Client: The target is a bacterial Immunity protein 35 domain-containing protein: MNKDELRDRLIKEKISRSLYSLDGGLPDEKLCLDRENGYWFIYYSERGIKTGMINFPTENEACQYIYDQINEIIIDKTNNSRKRS

The starting nanobody, numbered sequentially along its chain, is: EVQLVESGGGLVQPGGSLRLSCAASGFTFNSNVIIGWVRRAPGKGEELVARIILYGGITSYADSVKGRFTISADISKNTAYLQMNSLRVEDTAVYYCARLNFLFAKRRISAGYWGQGTLVTVSS

The predicted pose of the binder on its target:
């Protein structure tokens, strides 16, 4: 899956654009995909800080990974995890 | 059914060490898995003390435990660990293993599954 296919799939599945950015940057509270120096990166962006930075050698691997993680977030929110805080 | 079972808690003196284990069942440790250790102390909220992203073994730690705690995972045993060194009274808490998702907010920890917890008491 390339980035264009990923974008189309996220739109078709009506996944909220508030959860992700496919164009990197430092958006608040979003899972991000970016590209730099021939590597693809995934990170969580919050309050100007990148966390959980992972690099991938291929677009296909990065796009598949972020798709899977977006779906994990949605599943967890839907299932109302058993935390008590 | 997904389960996370913690072990290794107990009573230890300040300056001591403990090793916590988190055995997973109902899913296999793979590159999509993120494991965290979360603690709850009396009168305090929850704190994510350590996280490991299995893709590349990428770790992160709360400032309160950096240099003292080490998270690791053994994929072949489907088990994560928390090595706790130089323990302090302030580390007294129930420690939970959790399967996290990629959402990380300082006031909320986002996890799909939690263990039952293991008590760590640091006291003279």
């Amino acid at each position: 899956m390339n980035k264009d296919e990923l974008r189309d799939r996220l739109i078709k599945e009506k996944i909220s654009r508030s959860l992700y950015s496919l164009d990197g940057g430092l958006p608040d509270e979003k899972l991000c995909l970016d590209r730099e120096n021939g590597y693809w990166f995934i990170y969580y962006s919050e309050r100007g800080i990148k966390t959980g930075m992972i690099n991938f050698p291929t677009e296909n691997e990065a796009c598949q990974y972020i798709y899977d993680q977006i779906n994990e977030i949605i599943i967890d929110k839907t299932n109302n995890s058993r935390k008590r805080s | 059914e997904v389960q996370l079972v913690e072990s290794g808690g107990g009573l230890v003196q300040p300056g001591g060490s403990l090793r916590l284990s988190c055995a997973a069942s109902g899913f296999t440790f793979n590159s999509n898995v993120i494991i965290g250790w979360v603690r709850r102390a009396p009168g305090k909220g929850e704190e994510l003390v350590a996280r490991i992203i299995l893709y590349g073994g990428i770790t992160s730690y709360a400032d309160s435990v950096k240099g003292r705690f080490t998270i690791s995972a053994d994929i072949s045993k489907n088990t994560a660990y928390l090595q706790m060194n130089s323990l302090r009274v302030e580390d007294t808490a129930v420690y939970y293993c959790a399967r996290l998702n990629f959402l990380f907010a300082k006031r909320r920890i986002s996890a799909g599954y939690w263990g039952q917890g293991t008590l760590v008491t640091v006291s003279s």

Consultant: Every structure and binding outcome here is computed, not measured.

Client: Does Leu103→Ala in the binder's CDR3 favour complex formation?

Consultant: It is predicted to disfavour it strongly. Leu103 rests against target Tyr44 and Ile73, and the variant has no reliable pose. Losing that hydrophobic bulk may be costly in this parent.

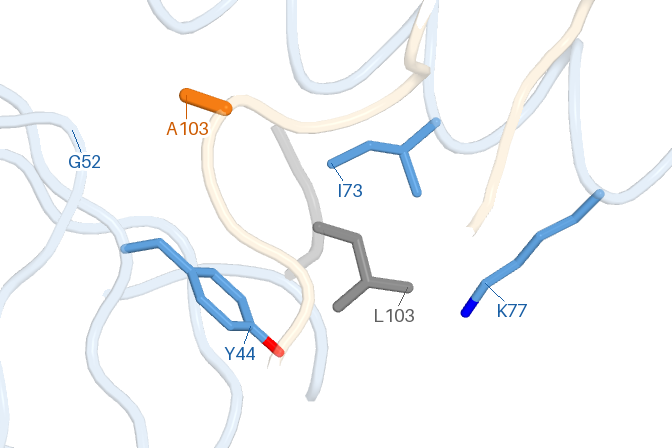
Leu103→Ala laid onto the parent's pose, with the old side chain gray, the new one orange and target residues, including Tyr44 and Ile73, blue. The close-ups each come from a single predicted structure, whose polar contacts are dashed; only those that persist from model to model count as bonds in the text.

Client: Is Ile34→Val in CDR1 tighter, looser or the same?

Consultant: Much looser in the prediction, with no dependable placement. Ile34 only grazes target Gln69, so its contacts don't explain the drop.

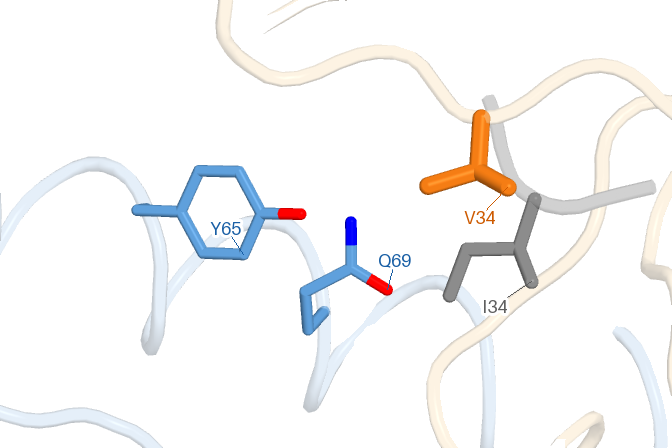
Ile34→Val near target Tyr65 and Gln69.

Client: Could Phe104→Asp in CDR3 give a tighter hold?

Consultant: No, a looser hold is expected. Phe104 brushes target Tyr44 and Thr51, while the variant's pose is uncertain. A carboxylate may suit this uncharged patch poorly.

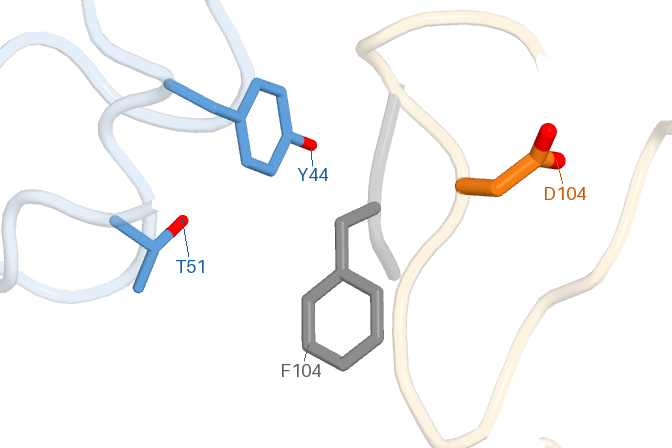
Phe104→Asp near target Tyr44 and Thr51.

Client: Is Asn32→His + Phe102→Ile expected to increase affinity?

Consultant: No, a decrease is expected. In CDR1, Asn32 has a backbone hydrogen bond with target Gln69; in CDR3, Phe102 nestles among target Leu31, Ile42, Tyr43, Gly52, Ile54 and Gln69. The variant cannot be placed reliably, and either swap could be responsible.

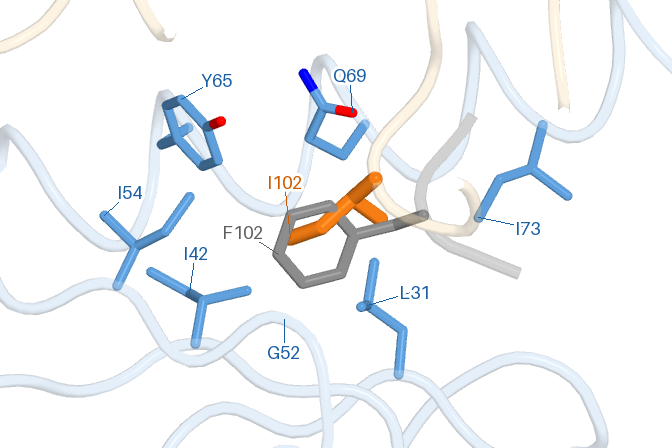
Phe102→Ile among target Leu31, Ile42, Ile54 and Gln69.

Client: Is Tyr55→Val + Phe102→Tyr a gain, a loss or neutral?

Consultant: A large predicted loss, with no settled pose. Tyr55 in CDR2 lies against target Ile54, Phe56 and Tyr65. Valine may cover too little of them, or the new hydroxyl at 102 may fit its largely nonpolar surroundings badly.

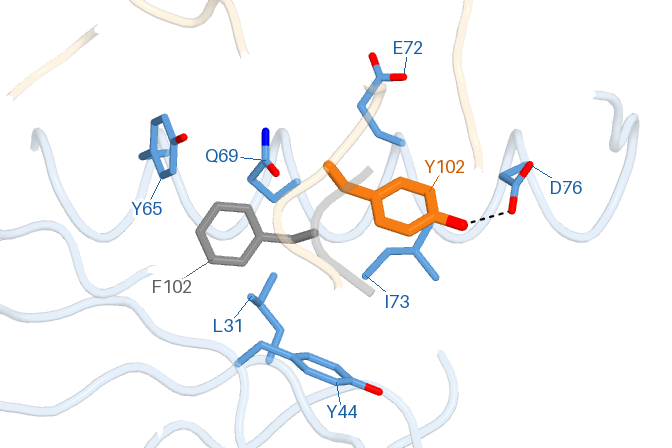
Phe102→Tyr near target Leu31, Tyr44, Gln69 and Ile73.

Client: Is complex formation favoured by Phe102→Met + Leu103→Ala?

Consultant: It is predicted to be favoured, and this becomes the parent. Met102 keeps target Leu31, Ile42, Ile54 and Gln69, trades Tyr43 and Gly52 for Tyr65, and adds a backbone hydrogen bond with Gln69. Ala103 still reaches target Tyr44 and Ile73. Since alanine alone fares badly, flexible methionine may let the loop settle in a way that accommodates it.

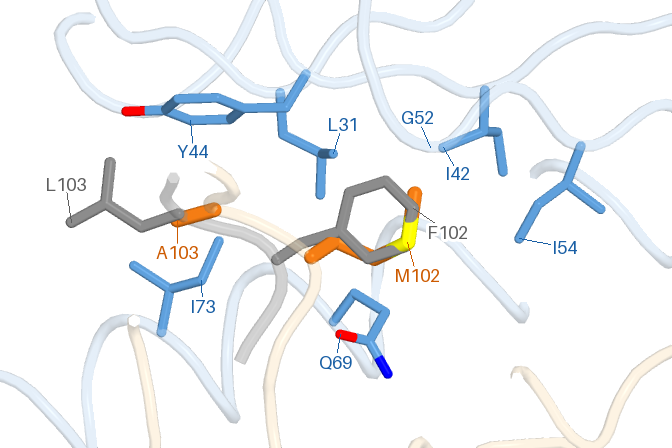
Phe102→Met + Leu103→Ala among target Leu31, Ile42, Tyr44, Gln69 and Ile73.

Client: What is the verdict on Tyr55→Gly + Tyr113→Ile?

Consultant: Much looser binding is predicted, without a trustworthy pose. Glycine removes the ring that meets target Ile54, Phe56 and Tyr65, whereas Tyr113 in CDR3 only skims target Ser81. That suggests position 55, though the swaps aren't separated.

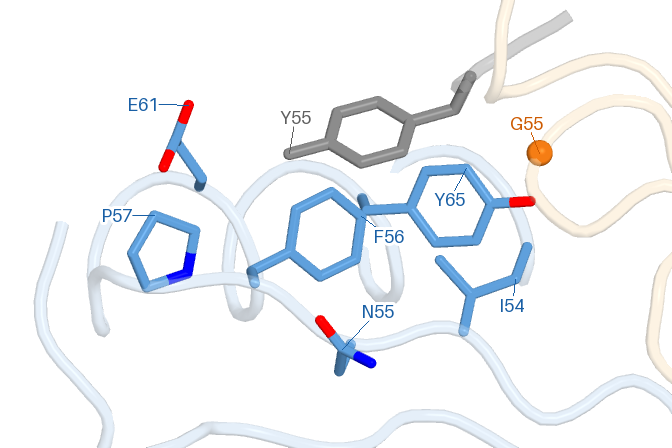
Tyr55→Gly near target Ile54, Phe56 and Tyr65.

Client: Could Ser31→Arg in CDR1 tighten the hold?

Consultant: Yes, the modelled hold is tighter, and the swap joins the parent. Serine hardly reaches target Tyr65, but the long, positive arginine forms a salt bridge with target Glu61. Binder Lys106 also gains a backbone hydrogen bond with target Glu46.

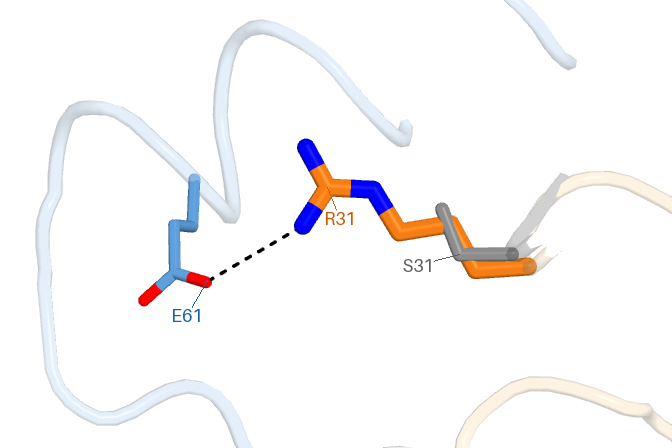
Ser31→Arg beside target Glu61.

Client: Should Arg51→His + Ile53→Val in CDR2 raise affinity?

Consultant: No, it is expected to fall. Position 51 loses its faint contact with target Gly52, while Val53 still meets target Ile54. Binder Ile58 loses its packing against that residue, and Lys106 its bond with target Glu46, suggesting a wider shift.

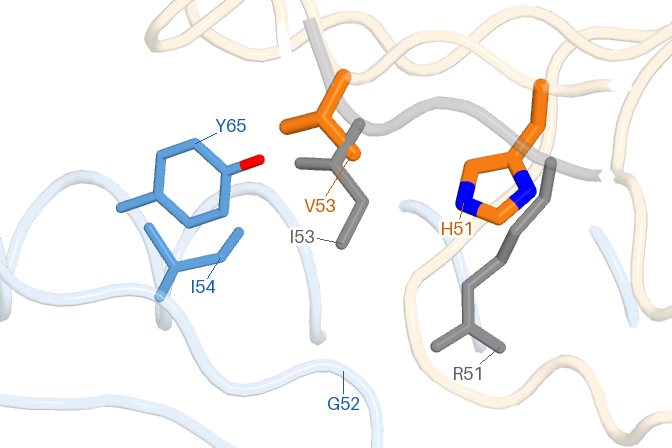
Arg51→His + Ile53→Val near target Gly52, Ile54 and Tyr65.

Client: How would you label Ala105→Thr in CDR3?

Consultant: A large computed loss. Ala105 lightly touches target Tyr44 and Glu46, and the variant finds no convincing pose. This parent's loop may not accommodate a branched side chain there, but the contacts don't settle it.

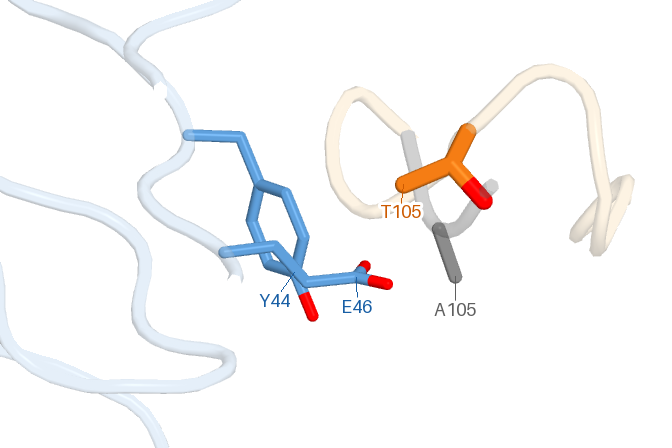
Ala105→Thr near target Tyr44 and Glu46.

Client: Does Ile53→Met + Lys106→Arg favour the complex?

Consultant: The prediction disfavours it. Met53 keeps target Ile54 and adds Gly52, but Arg106 in CDR3 merely grazes target Glu46, where lysine has a backbone hydrogen bond. That loss may outweigh the extra packing.

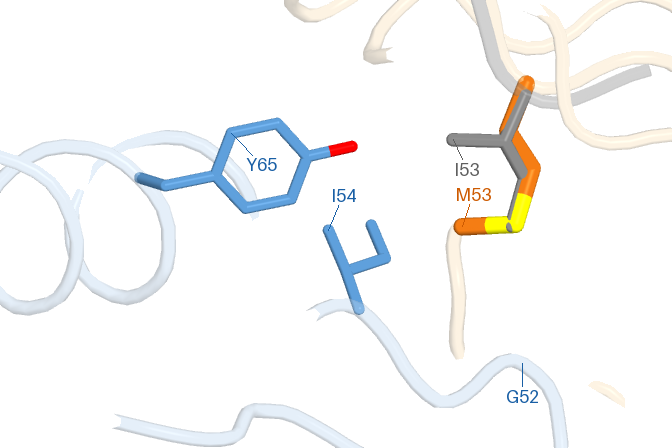
Ile53→Met near target Gly52, Ile54 and Tyr65.

Client: Tighter, looser or the same with Phe104→Trp + Ala105→His?

Consultant: Looser, as modelled. His105 turns a faint contact with target Glu46 into a hydrogen bond. However, Phe104 in this parent sits against target Tyr44 and Gly52, while tryptophan only brushes Tyr44 and Thr51, perhaps being too bulky to seat.

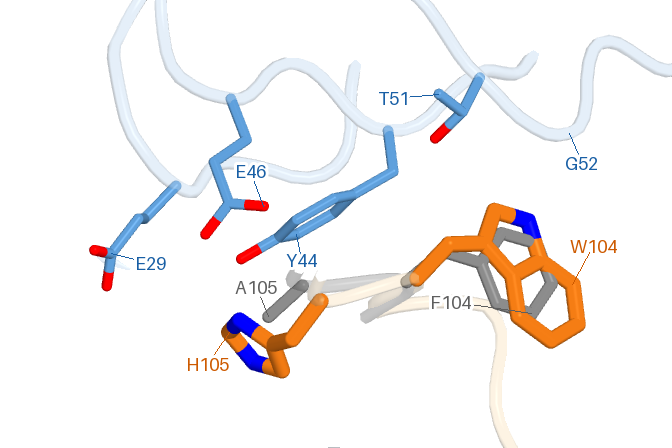
Phe104→Trp + Ala105→His near target Tyr44, Glu46, Thr51 and Gly52.

Client: Might Asn101→Thr + Met102→Leu strengthen the hold?

Consultant: No, a far looser hold is predicted. Thr101 still meets target Glu72 and Ile73 but loses the hydrogen bond to Asp76. Leu102 gives up target Ile42 and Tyr65 and picks up Gly52. Binder Ile58, Lys106 and Gly112 also lose contacts, which new packing by Arg99 and Tyr113 apparently cannot offset.

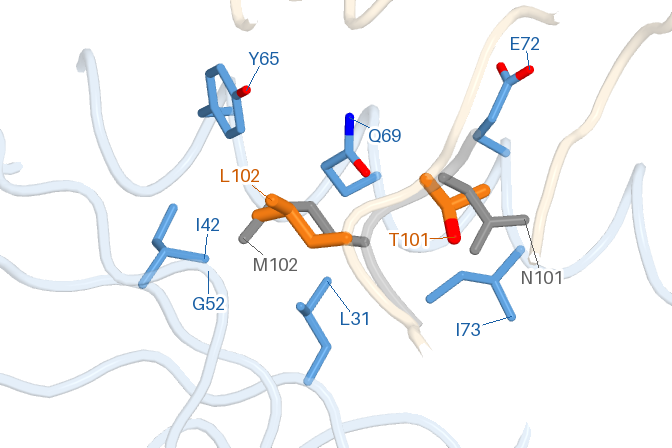
Asn101→Thr + Met102→Leu among target Leu31, Ile42, Gln69, Glu72 and Ile73.

Client: Would you expect higher affinity from Tyr55→Leu + Arg107→Phe?

Consultant: No, I expect lower. Leu55 retains target Phe56 and Tyr65 but not Ile54. Phe107 in CDR3 leans on target Arg47, where arginine has no stable contact, yet binder Lys106 loses its bond with target Glu46. The losses seem to dominate.

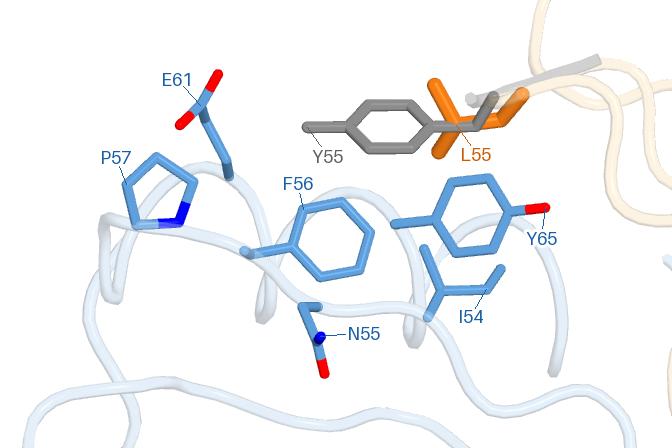
Tyr55→Leu near target Ile54, Phe56 and Tyr65.

Client: Gain, loss or neutral for Tyr55→Pro + Phe104→Gln?

Consultant: A large predicted loss, with the pose unresolved. Two aromatic rings go, one from target Ile54, Phe56 and Tyr65, the other from target Tyr44 and Gly52. Proline might also distort CDR2.

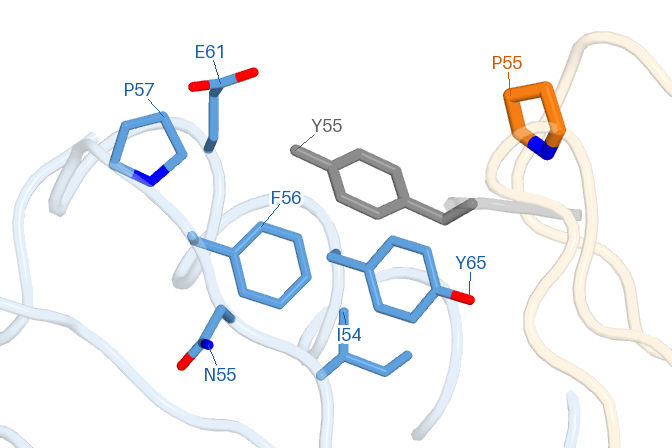
Tyr55→Pro laid onto the parent's pose, near target Ile54, Phe56 and Tyr65.

Client: Is the complex favoured or disfavoured by Leu100→Gly + Ala105→Thr?

Consultant: Favoured in the prediction, so both swaps are kept. Leu100 has no lasting target contact, and glycine just brushes target Asp76. Thr105 goes beyond alanine's light touch, packing against target Tyr44 and Glu46 and hydrogen bonding to the latter. Binder Arg107 gains target Glu46 and Arg47, Met102 trades target Tyr65 for Tyr43, and Lys106 loses its backbone bond. Since threonine alone fares badly, glycine may give CDR3 the freedom to seat it.

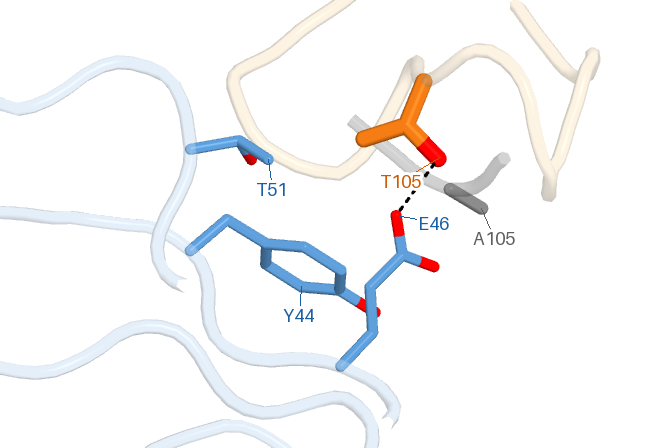
Ala105→Thr near target Tyr44, Glu46 and Thr51.

Client: Which design is best overall?

Consultant: That last variant, predicted to bind far better than the start. It carries Ser31→Arg + Leu100→Gly + Phe102→Met + Leu103→Ala + Ala105→Thr: EVQLVESGGGLVQPGGSLRLSCAASGFTFNRNVIIGWVRRAPGKGEELVARIILYGGITSYADSVKGRFTISADISKNTAYLQMNSLRVEDTAVYYCARGNMAFTKRRISAGYWGQGTLVTVSS

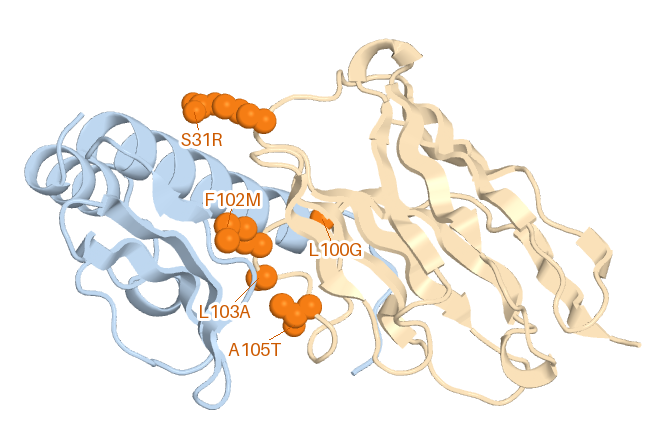
The final complex, with the target pale blue, the binder pale orange and side chains that differ from the start as orange spheres.

Client: What does this target want from a binder?

Consultant: The predictions favour a nonpolar centre: flexible Met102 against target Leu31, Ile42 and Ile54, paired with small Ala103 against target Tyr44 and Ile73. Aromatic Tyr55 covers target Ile54, Phe56 and Tyr65, supported by binder Ile53 and Ile58.

Around that centre, they favour positive charges and hydrogen bond donors facing the target's acids. In the final model, binder Arg31 pairs with target Asp68 rather than Glu61, Arg99 with target Glu72, Asn101 with target Asp76, and Thr105 with target Glu46.

They disfavour Val34 and Asp104 in the binder, and every variant replacing Tyr55 or Asn101, though those all carry a second swap. Above all, they argue against splitting the pairs: Ala103 fares well only alongside Met102, and Thr105 only alongside Gly100.